Mutations in a minibinder against MraZ

The target is the transcriptional regulator MraZ from Clostridia.

Target sequence: MNKVADENVKEKTTETSAAQKRTESFGSYKEHTIDAKNRLFIPAKMRNKLGSTFRVFCPIDGSDCLYIYSDEEWSKIAESVINTQNFDMQRLFFGGMVEVEPDKQGRITIPTEFCDFAGLKKNVVVAGVGKRLEIWDADKYYKTMERARNIRQTFDYSQIQF

Starting binder sequence: MTEEEFEREWRRLLRRARRLERELEAAEARAGGGGGSSALRAEIARLSRAVPVTELMMIQLEIKYERSLQQ

Structure prediction before any mutation:
Amino acid sequence: MNKVADENVKEKTTETSAAQKRTESFGSYKEHTIDAKNRLFIPAKMRNKLGSTFRVFCPIDGSDCLYIYSDEEWSKIAESVINTQNFDMQRLFFGGMVEVEPDKQGRITIPTEFCDFAGLKKNVVVAGVGKRLEIWDADKYYKTMERARNIRQTFDYSQIQF
Amino acid sequence: MTEEEFEREWRRLLRRARRLERELEAAEARAGGGGGSSALRAEIARLSRAVPVTELMMIQLEIKYERSLQQ
Repeated sequence: MNKVADENVKEKTTETSAAQKRTESFGSYKEHTIDAKNRLFIPAKMRNKLGSTFRVFCPIDGSDCLYIYSDEEWSKIAESVINTQNFDMQRLFFGGMVEVEPDKQGRITIPTEFCDFAGLKKNVVVAGVGKRLEIWDADKYYKTMERARNIRQTFDYSQIQF
Repeated sequence: MTEEEFEREWRRLLRRARRLERELEAAEARAGGGGGSSALRAEIARLSRAVPVTELMMIQLEIKYERSLQQ
């Protein structure tokens, strides 16, 4: 990115000077690999924001990835699911979620069925998106980012306060 | 994706989900009230996750197919 971002920092600064990084949110991505025992490194900076334990789950919005939330953010989502009083939905939501604790090397173990859900192979991306992390198959991640660039041409940015 | 590809994958996932449900029920029956061996308990845990995850994969597939019809 050229130096145009520095000028925008002054006009949008406290929110956008480092669009990649904001207090209490995630904004970058890292390429990693999953080993033969389904272990995946979570970068320390991201782990610090998530806490000592956190939740991995299979999203129901059509995304081909896994979501990671802190226990605090997950609790808000879980409460809203419980409030639906739809037992089938609750079974699916909670059945597609695991609590994890990284080992001393910062790795979490992803259940095989979650890897199947997201189509994870050896190469993955751990990406920050707002209040969550996402775990993507690397090929799918880059394909999705290419689609997002195409949508940028038609998106009505007035819906978003920058 | 094509309708044919969607139908093929959807039916595959449905058969998998029903098979996993039967396997889970059978494993739970073998465990009885005693919980079974450690290996049986681990299998029950895996099956308990695999069933809802397979159903979530079907929901994910339906959403992706519906979106492909709107392009």

All structures and changes in binding described here are computed predictions, not laboratory measurements.

Round 1 changes Leu56, in the binder's second helix, to Val, and predicted binding moves downward relative to the starting design, the initial reference. Leu56 rests against target Leu92 and Phe117. The shorter, β-branched Val keeps both and adds target Ile60, so the contacts do not explain the decline.

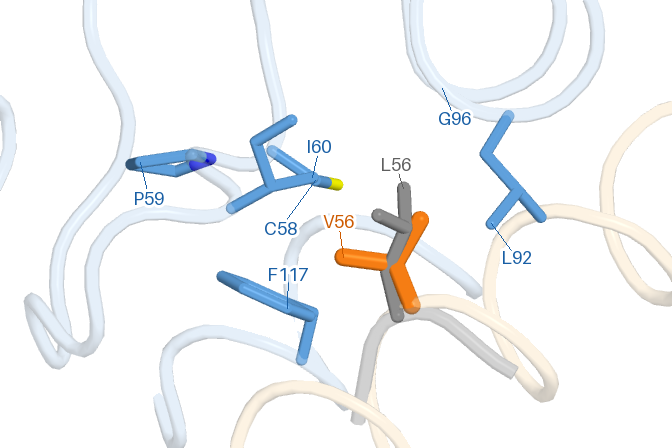
Leu56 to Val near target Ile60, Leu92 and Phe117, with the old side chain in gray, the new one in orange and target residues in blue. Each close-up shows one of several predicted models, with close polar atoms joined by dashes; the discussion ignores those that don't recur across predictions.

The round 2 variant, Gln60 to Asn, is expected to keep about the affinity of the reference. Binder Gln60 lies against target Gly62 and Phe117 and hydrogen bonds to Asp64 and the Ser63 backbone. The shorter amide trades the Asp64 bond for one to the Gly62 backbone, apparently an even exchange. The reference keeps Gln.

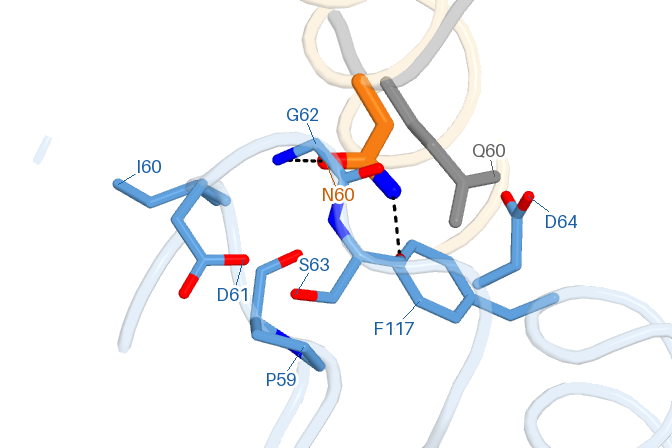
Gln60 to Asn beside target Gly62, Ser63, Asp64 and Phe117.

Round 3 introduces Arg49 to Lys, and modelled affinity worsens. Binder Arg49 only grazes target Gly95, Val98, Pro111 and Glu113, whereas Lys hydrogen bonds to the target's Met97 backbone. The charge is conserved, so Arg's longer reach or broad guanidinium group may matter more than its light contacts suggest.

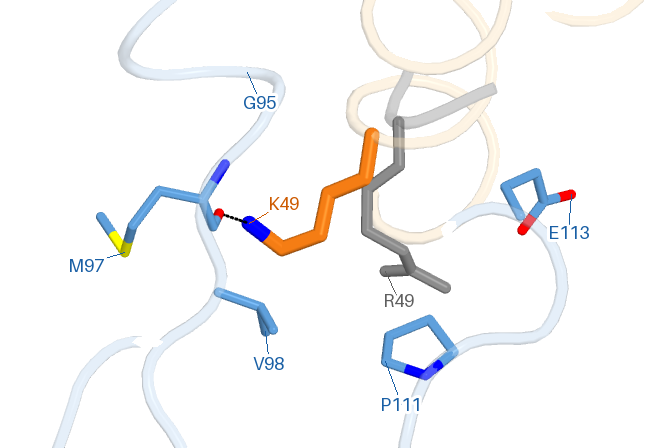
Arg49 to Lys near target Met97, Val98 and Glu113.

In round 4, the combination of Arg49 to Lys, Val51 to Asn and Leu56 to Tyr is predicted to underperform the reference by a wide margin. No reliable bound structure emerges. Binder Val51 has no persistent target contact, and Tyr56 might crowd the surface at target Leu92 and Phe117, but the individual effects cannot be separated.

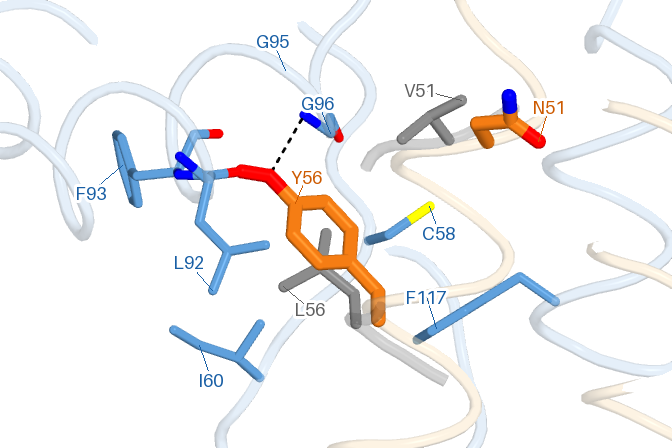
Leu56 to Tyr and Val51 to Asn, with target Ile60, Leu92 and Phe117.

With Arg49 to Tyr, Glu55 to Phe and Ile63 to Leu in round 5, computed binding moves downward. Tyr49 meets target Val98, but Phe55 gives up the salt bridge to target Arg91 and only brushes Leu92. Leu63 sits more loosely than Ile against target Asp61 and Gly62. Binder Arg67 also loses its hydrogen bond to the Asp61 backbone, and binder Lys64 approaches the like charge of target Lys140. Any of these changes could contribute.

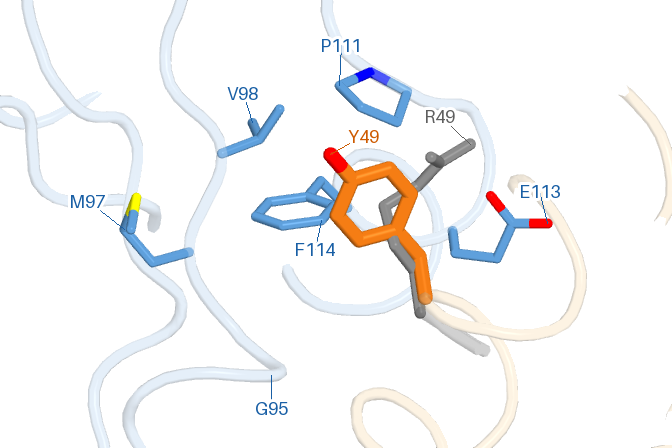
Arg49 to Tyr near target Val98, Pro111 and Glu113.

The round 6 variant, carrying Arg49 to Tyr, Gln60 to Phe and Ile63 to His, is expected to lose much of its affinity. Its placement on the target is uncertain. Phe60 cannot make the amide's hydrogen bonds to the target loop, a plausible cost, though no single mutation can be held responsible.

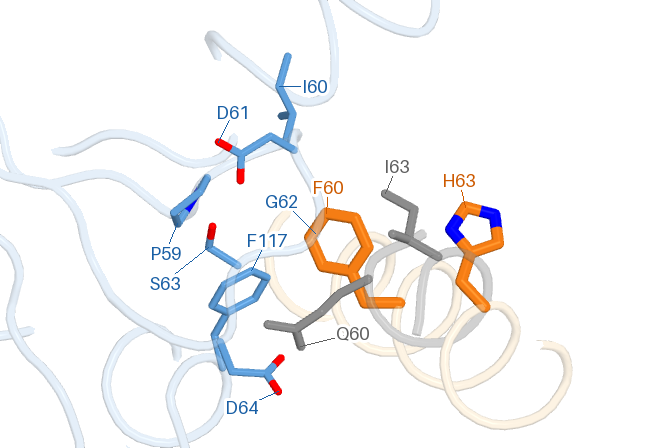
Gln60 to Phe and Ile63 to His along the target loop from Pro59 to Asp64.

Round 7 tests Arg49 to Phe alone, and predicted affinity worsens sharply. The ring settles against target Val98, Pro111 and Phe114, yet this added packing brings no benefit. Together with the Lys result, this suggests that the site near target Glu113 prefers both the charge and the shape of Arg.

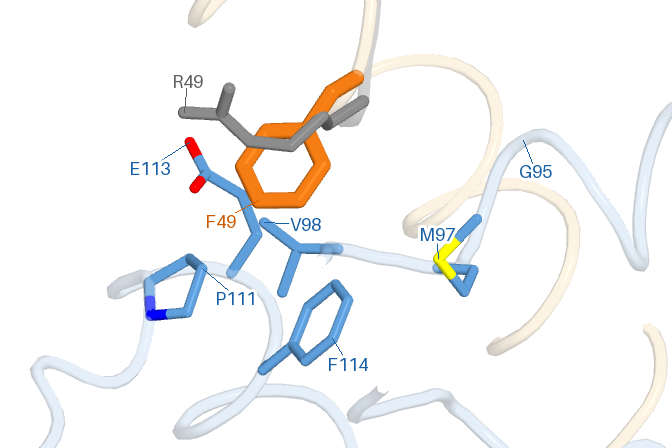
Arg49 to Phe near target Val98, Pro111, Glu113 and Phe114.

In round 8, Leu56 to Ile roughly matches the reference in predicted binding. Ile retains target Leu92 and Phe117 and adds Cys58 and Ile60. Binder Gln60 gains bonds to the target's Pro59 and Gly62 backbone but loses Asp64, while binder Val53 and Ile63 lose target Phe117 and Asp61, respectively. Gains and losses seem to cancel, and Leu stays.

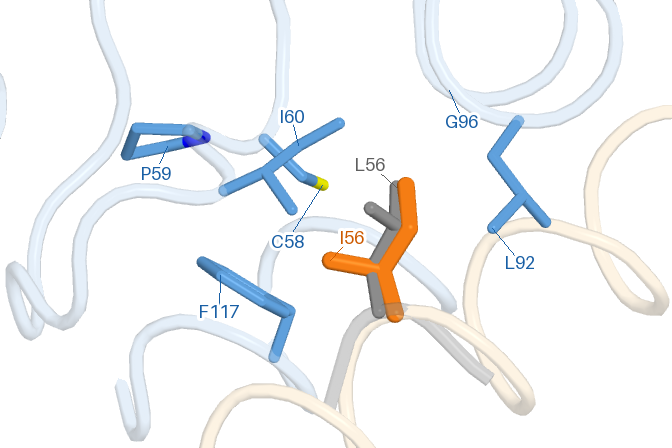
Leu56 to Ile among target Cys58, Ile60, Leu92 and Phe117.

After Val53 to Lys, Ile63 to Val and Arg67 to His in round 9, modelled binding moves steeply downward. The complex cannot be placed reliably. Binder Val53 normally nestles among target Cys58, Glu113, Phe114 and Phe117, a largely nonpolar site where burying a charge could be costly. Shortening binder residues 63 and 67 could also loosen their hold on target Asp61.

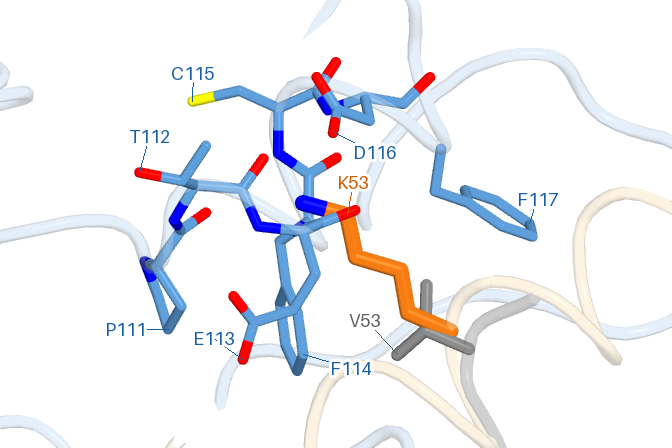
Val53 to Lys, superimposed on the earlier design's pose, near target Glu113, Phe114 and Phe117.

The round 10 variant, Met57 to Asp, is predicted to lose affinity heavily. It yields no dependable binding geometry. Binder Met57 covers target Asp116 and Phe117, so a short carboxylate probably both removes nonpolar contact with the ring and repels Asp116.

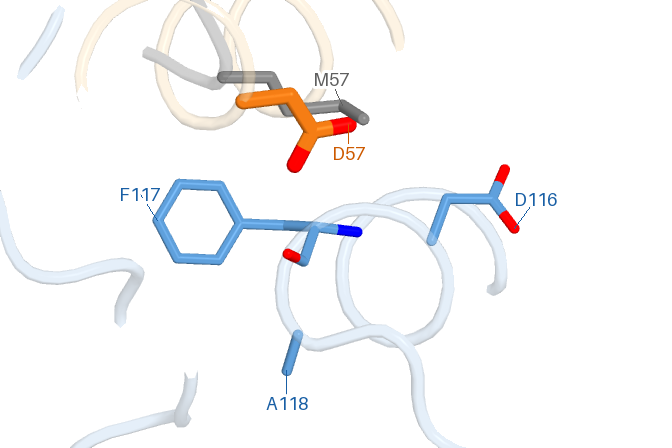
Met57 to Asp, superimposed on the earlier design's pose, beside target Asp116 and Phe117.

Round 11 introduces Glu55 to Lys, and computed affinity is essentially maintained. The charge reversal removes the salt bridge to target Arg91, while Lys still leans on target Leu92, presumably through its aliphatic stem. The salt bridge thus appears dispensable. The reference is unchanged.

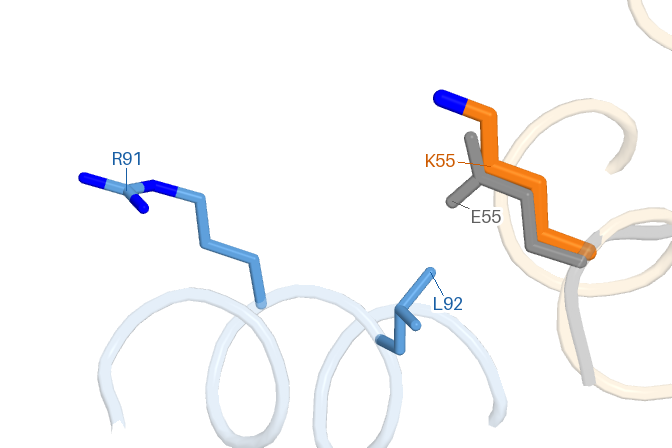
Glu55 to Lys beside target Arg91 and Leu92.

In round 12, Ile63 to His is predicted to underperform the reference. His still contacts target Asp61 and Gly62, but its neighbors fare less well. Binder Gln60 loses contact with Gly62, Lys64 loses its salt bridge to target Asp64, and Arg67 loses its bond to the Asp61 backbone. The imidazole may alter how the helix sits against this loop.

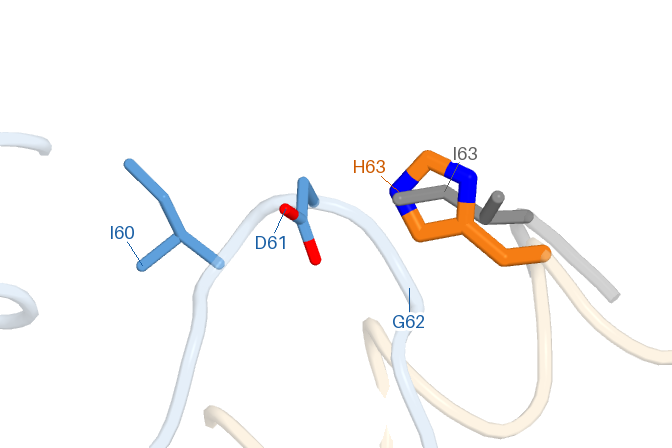
Ile63 to His beside target Ile60, Asp61 and Gly62.

With Ile63 to Gln in round 13, predicted binding moves far downward. Gln makes only glancing contact with target Gly62, and binder Arg67 again loses its hydrogen bond. That bond also disappears in the modelled complexes containing His63 or Leu63, suggesting that Ile's particular branched shape helps seat this end of the helix.

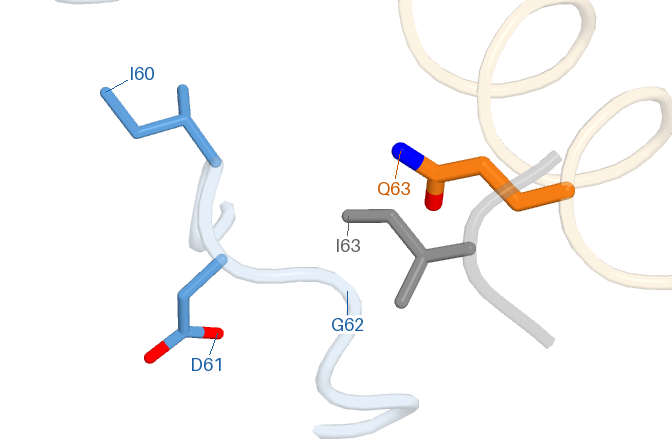
Ile63 to Gln beside target Ile60, Asp61 and Gly62.

The round 14 variant combines Pro52 to Val, Glu55 to Lys and Gln60 to Asn, and is expected to gain affinity. Val52 contacts target Leu92 and Gly95 as Pro did, and Lys55 keeps Leu92 without the Arg91 salt bridge. Asn60 hydrogen bonds to the backbone of target Asp61, Gly62 and Ser63. Binder Leu56 and Ile59 now reach target Ile60, and binder Lys64 reaches Gly62.

Replacing Pro restores a backbone NH and may let the helix settle closer to the loop. However, although the other two mutations are each about neutral alone, Val52 is not tested separately, so the gain belongs to the set. All three are carried forward in the new reference.

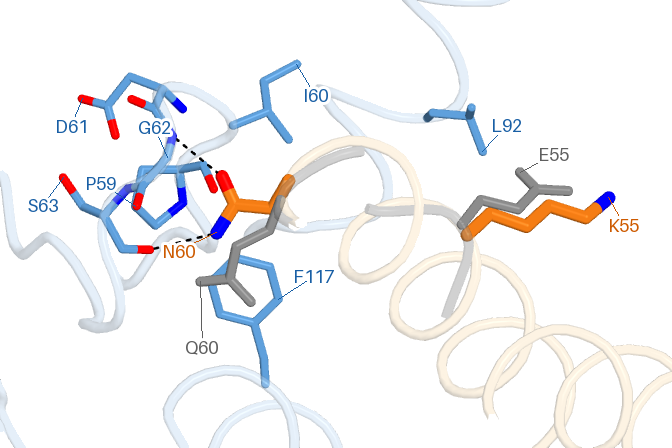
Gln60 to Asn and Glu55 to Lys, with target Asp61, Gly62, Ser63 and Leu92.

Round 15 changes Asn60 to Phe, and modelled affinity worsens greatly. The ring lies against target Ile60, Gly62 and Phe117 but forfeits the backbone hydrogen bonds. Binder Ile59 shifts from target Ile60 to Leu92, and binder Lys55 and Ile63 lose target Leu92 and Asp61, respectively. The loop's exposed backbone seems to need a polar partner, which either Asn or Gln can supply.

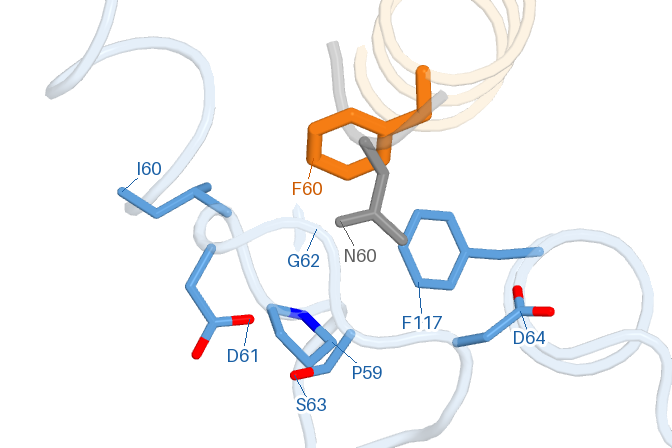
Asn60 to Phe beside target Ile60, Asp61, Gly62, Ser63 and Phe117.

In round 16, Leu56 to Val is predicted to outperform the reference. In this background Leu contacts target Ile60 and Leu92, and Val adds Phe117. Binder Asn60 leaves Phe117 and gains a hydrogen bond to the target's Pro59 backbone, while binder Arg49 takes over contact with target Glu113 from binder Ala50. The same mutation is unfavorable in round 1, so the smaller side chain may help only once its neighbors have changed. Val56 joins the reference.

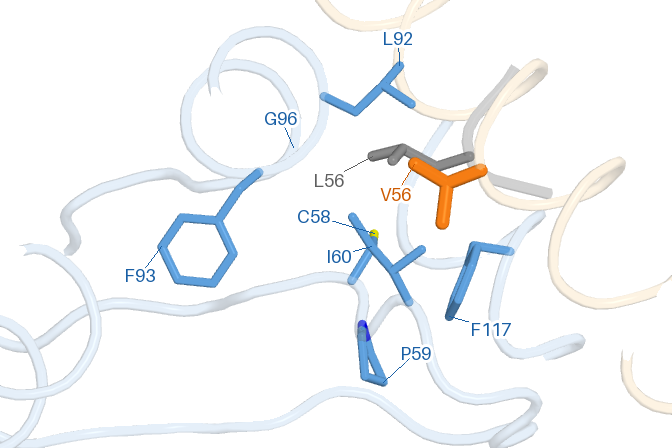
Leu56 to Val among target Pro59, Ile60, Leu92 and Phe117.

After Lys64 to Arg in round 17, computed binding moves neither up nor down to any clear degree. Both binder side chains touch target Gly62. Arg replaces the salt bridge to target Asp64 with a hydrogen bond to the Gly62 backbone, apparently of similar value. Lys is retained.

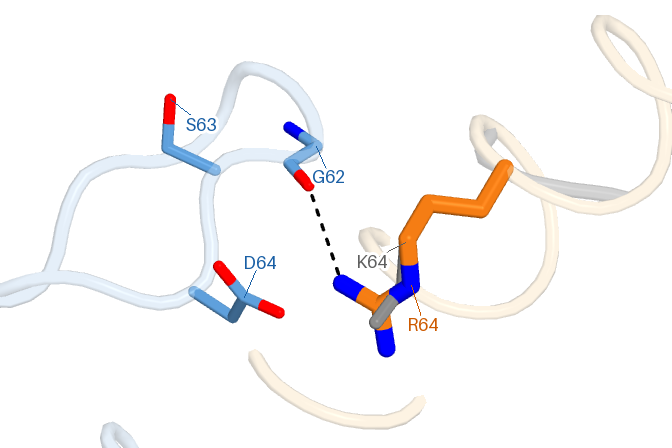
Lys64 to Arg beside target Gly62, Ser63 and Asp64.

The best design overall is that of round 16, carrying Pro52 to Val, Glu55 to Lys, Leu56 to Val and Gln60 to Asn. Its interface is modelled with confidence, and it is predicted to bind far better than the starting design.

Final binder sequence: MTEEEFEREWRRLLRRARRLERELEAAEARAGGGGGSSALRAEIARLSRAVVVTKVMMINLEIKYERSLQQ

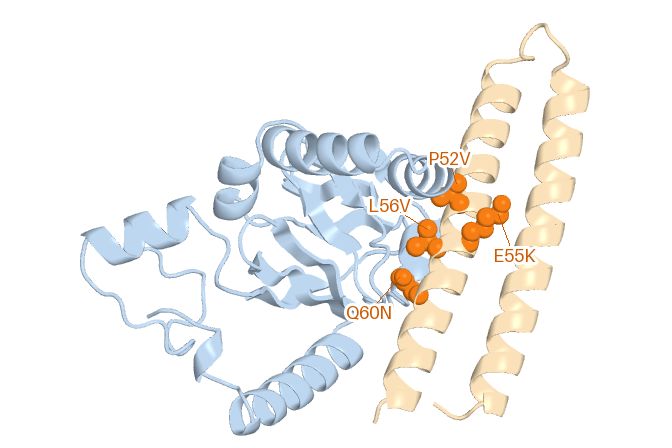
The whole final complex, with the target in pale blue, the binder in pale orange and side chains that differ from the start as orange spheres.

Against MraZ, the predictions favor a helix with a nonpolar patch flanked by polar contacts. Binder Val52, Val53, Val56 and Met57 cover the surface around target Leu92, Phe114 and Phe117, with Val56 preferred only alongside the round 14 mutations. Along the target loop from Pro59 to Asp64, they favor an amide at binder position 60 to hydrogen bond with the backbone, and Ile at 63 against Asp61 and Gly62. Binder Arg67 adds a bond to the Asp61 backbone.

At the edges, the predictions favor Arg at binder position 49, which finally forms a salt bridge with target Glu113, while binder Arg16 pairs with target Asp116 in both the starting and final designs. Position 55 tolerates Glu or Lys, and position 64 Lys or Arg. The computed results argue against Lys or Phe at 49, Asp at 57, Phe at 60, and His or Gln at 63. Tyr at 56 and Lys at 53 are also suspect, although each appears only in combination with other mutations.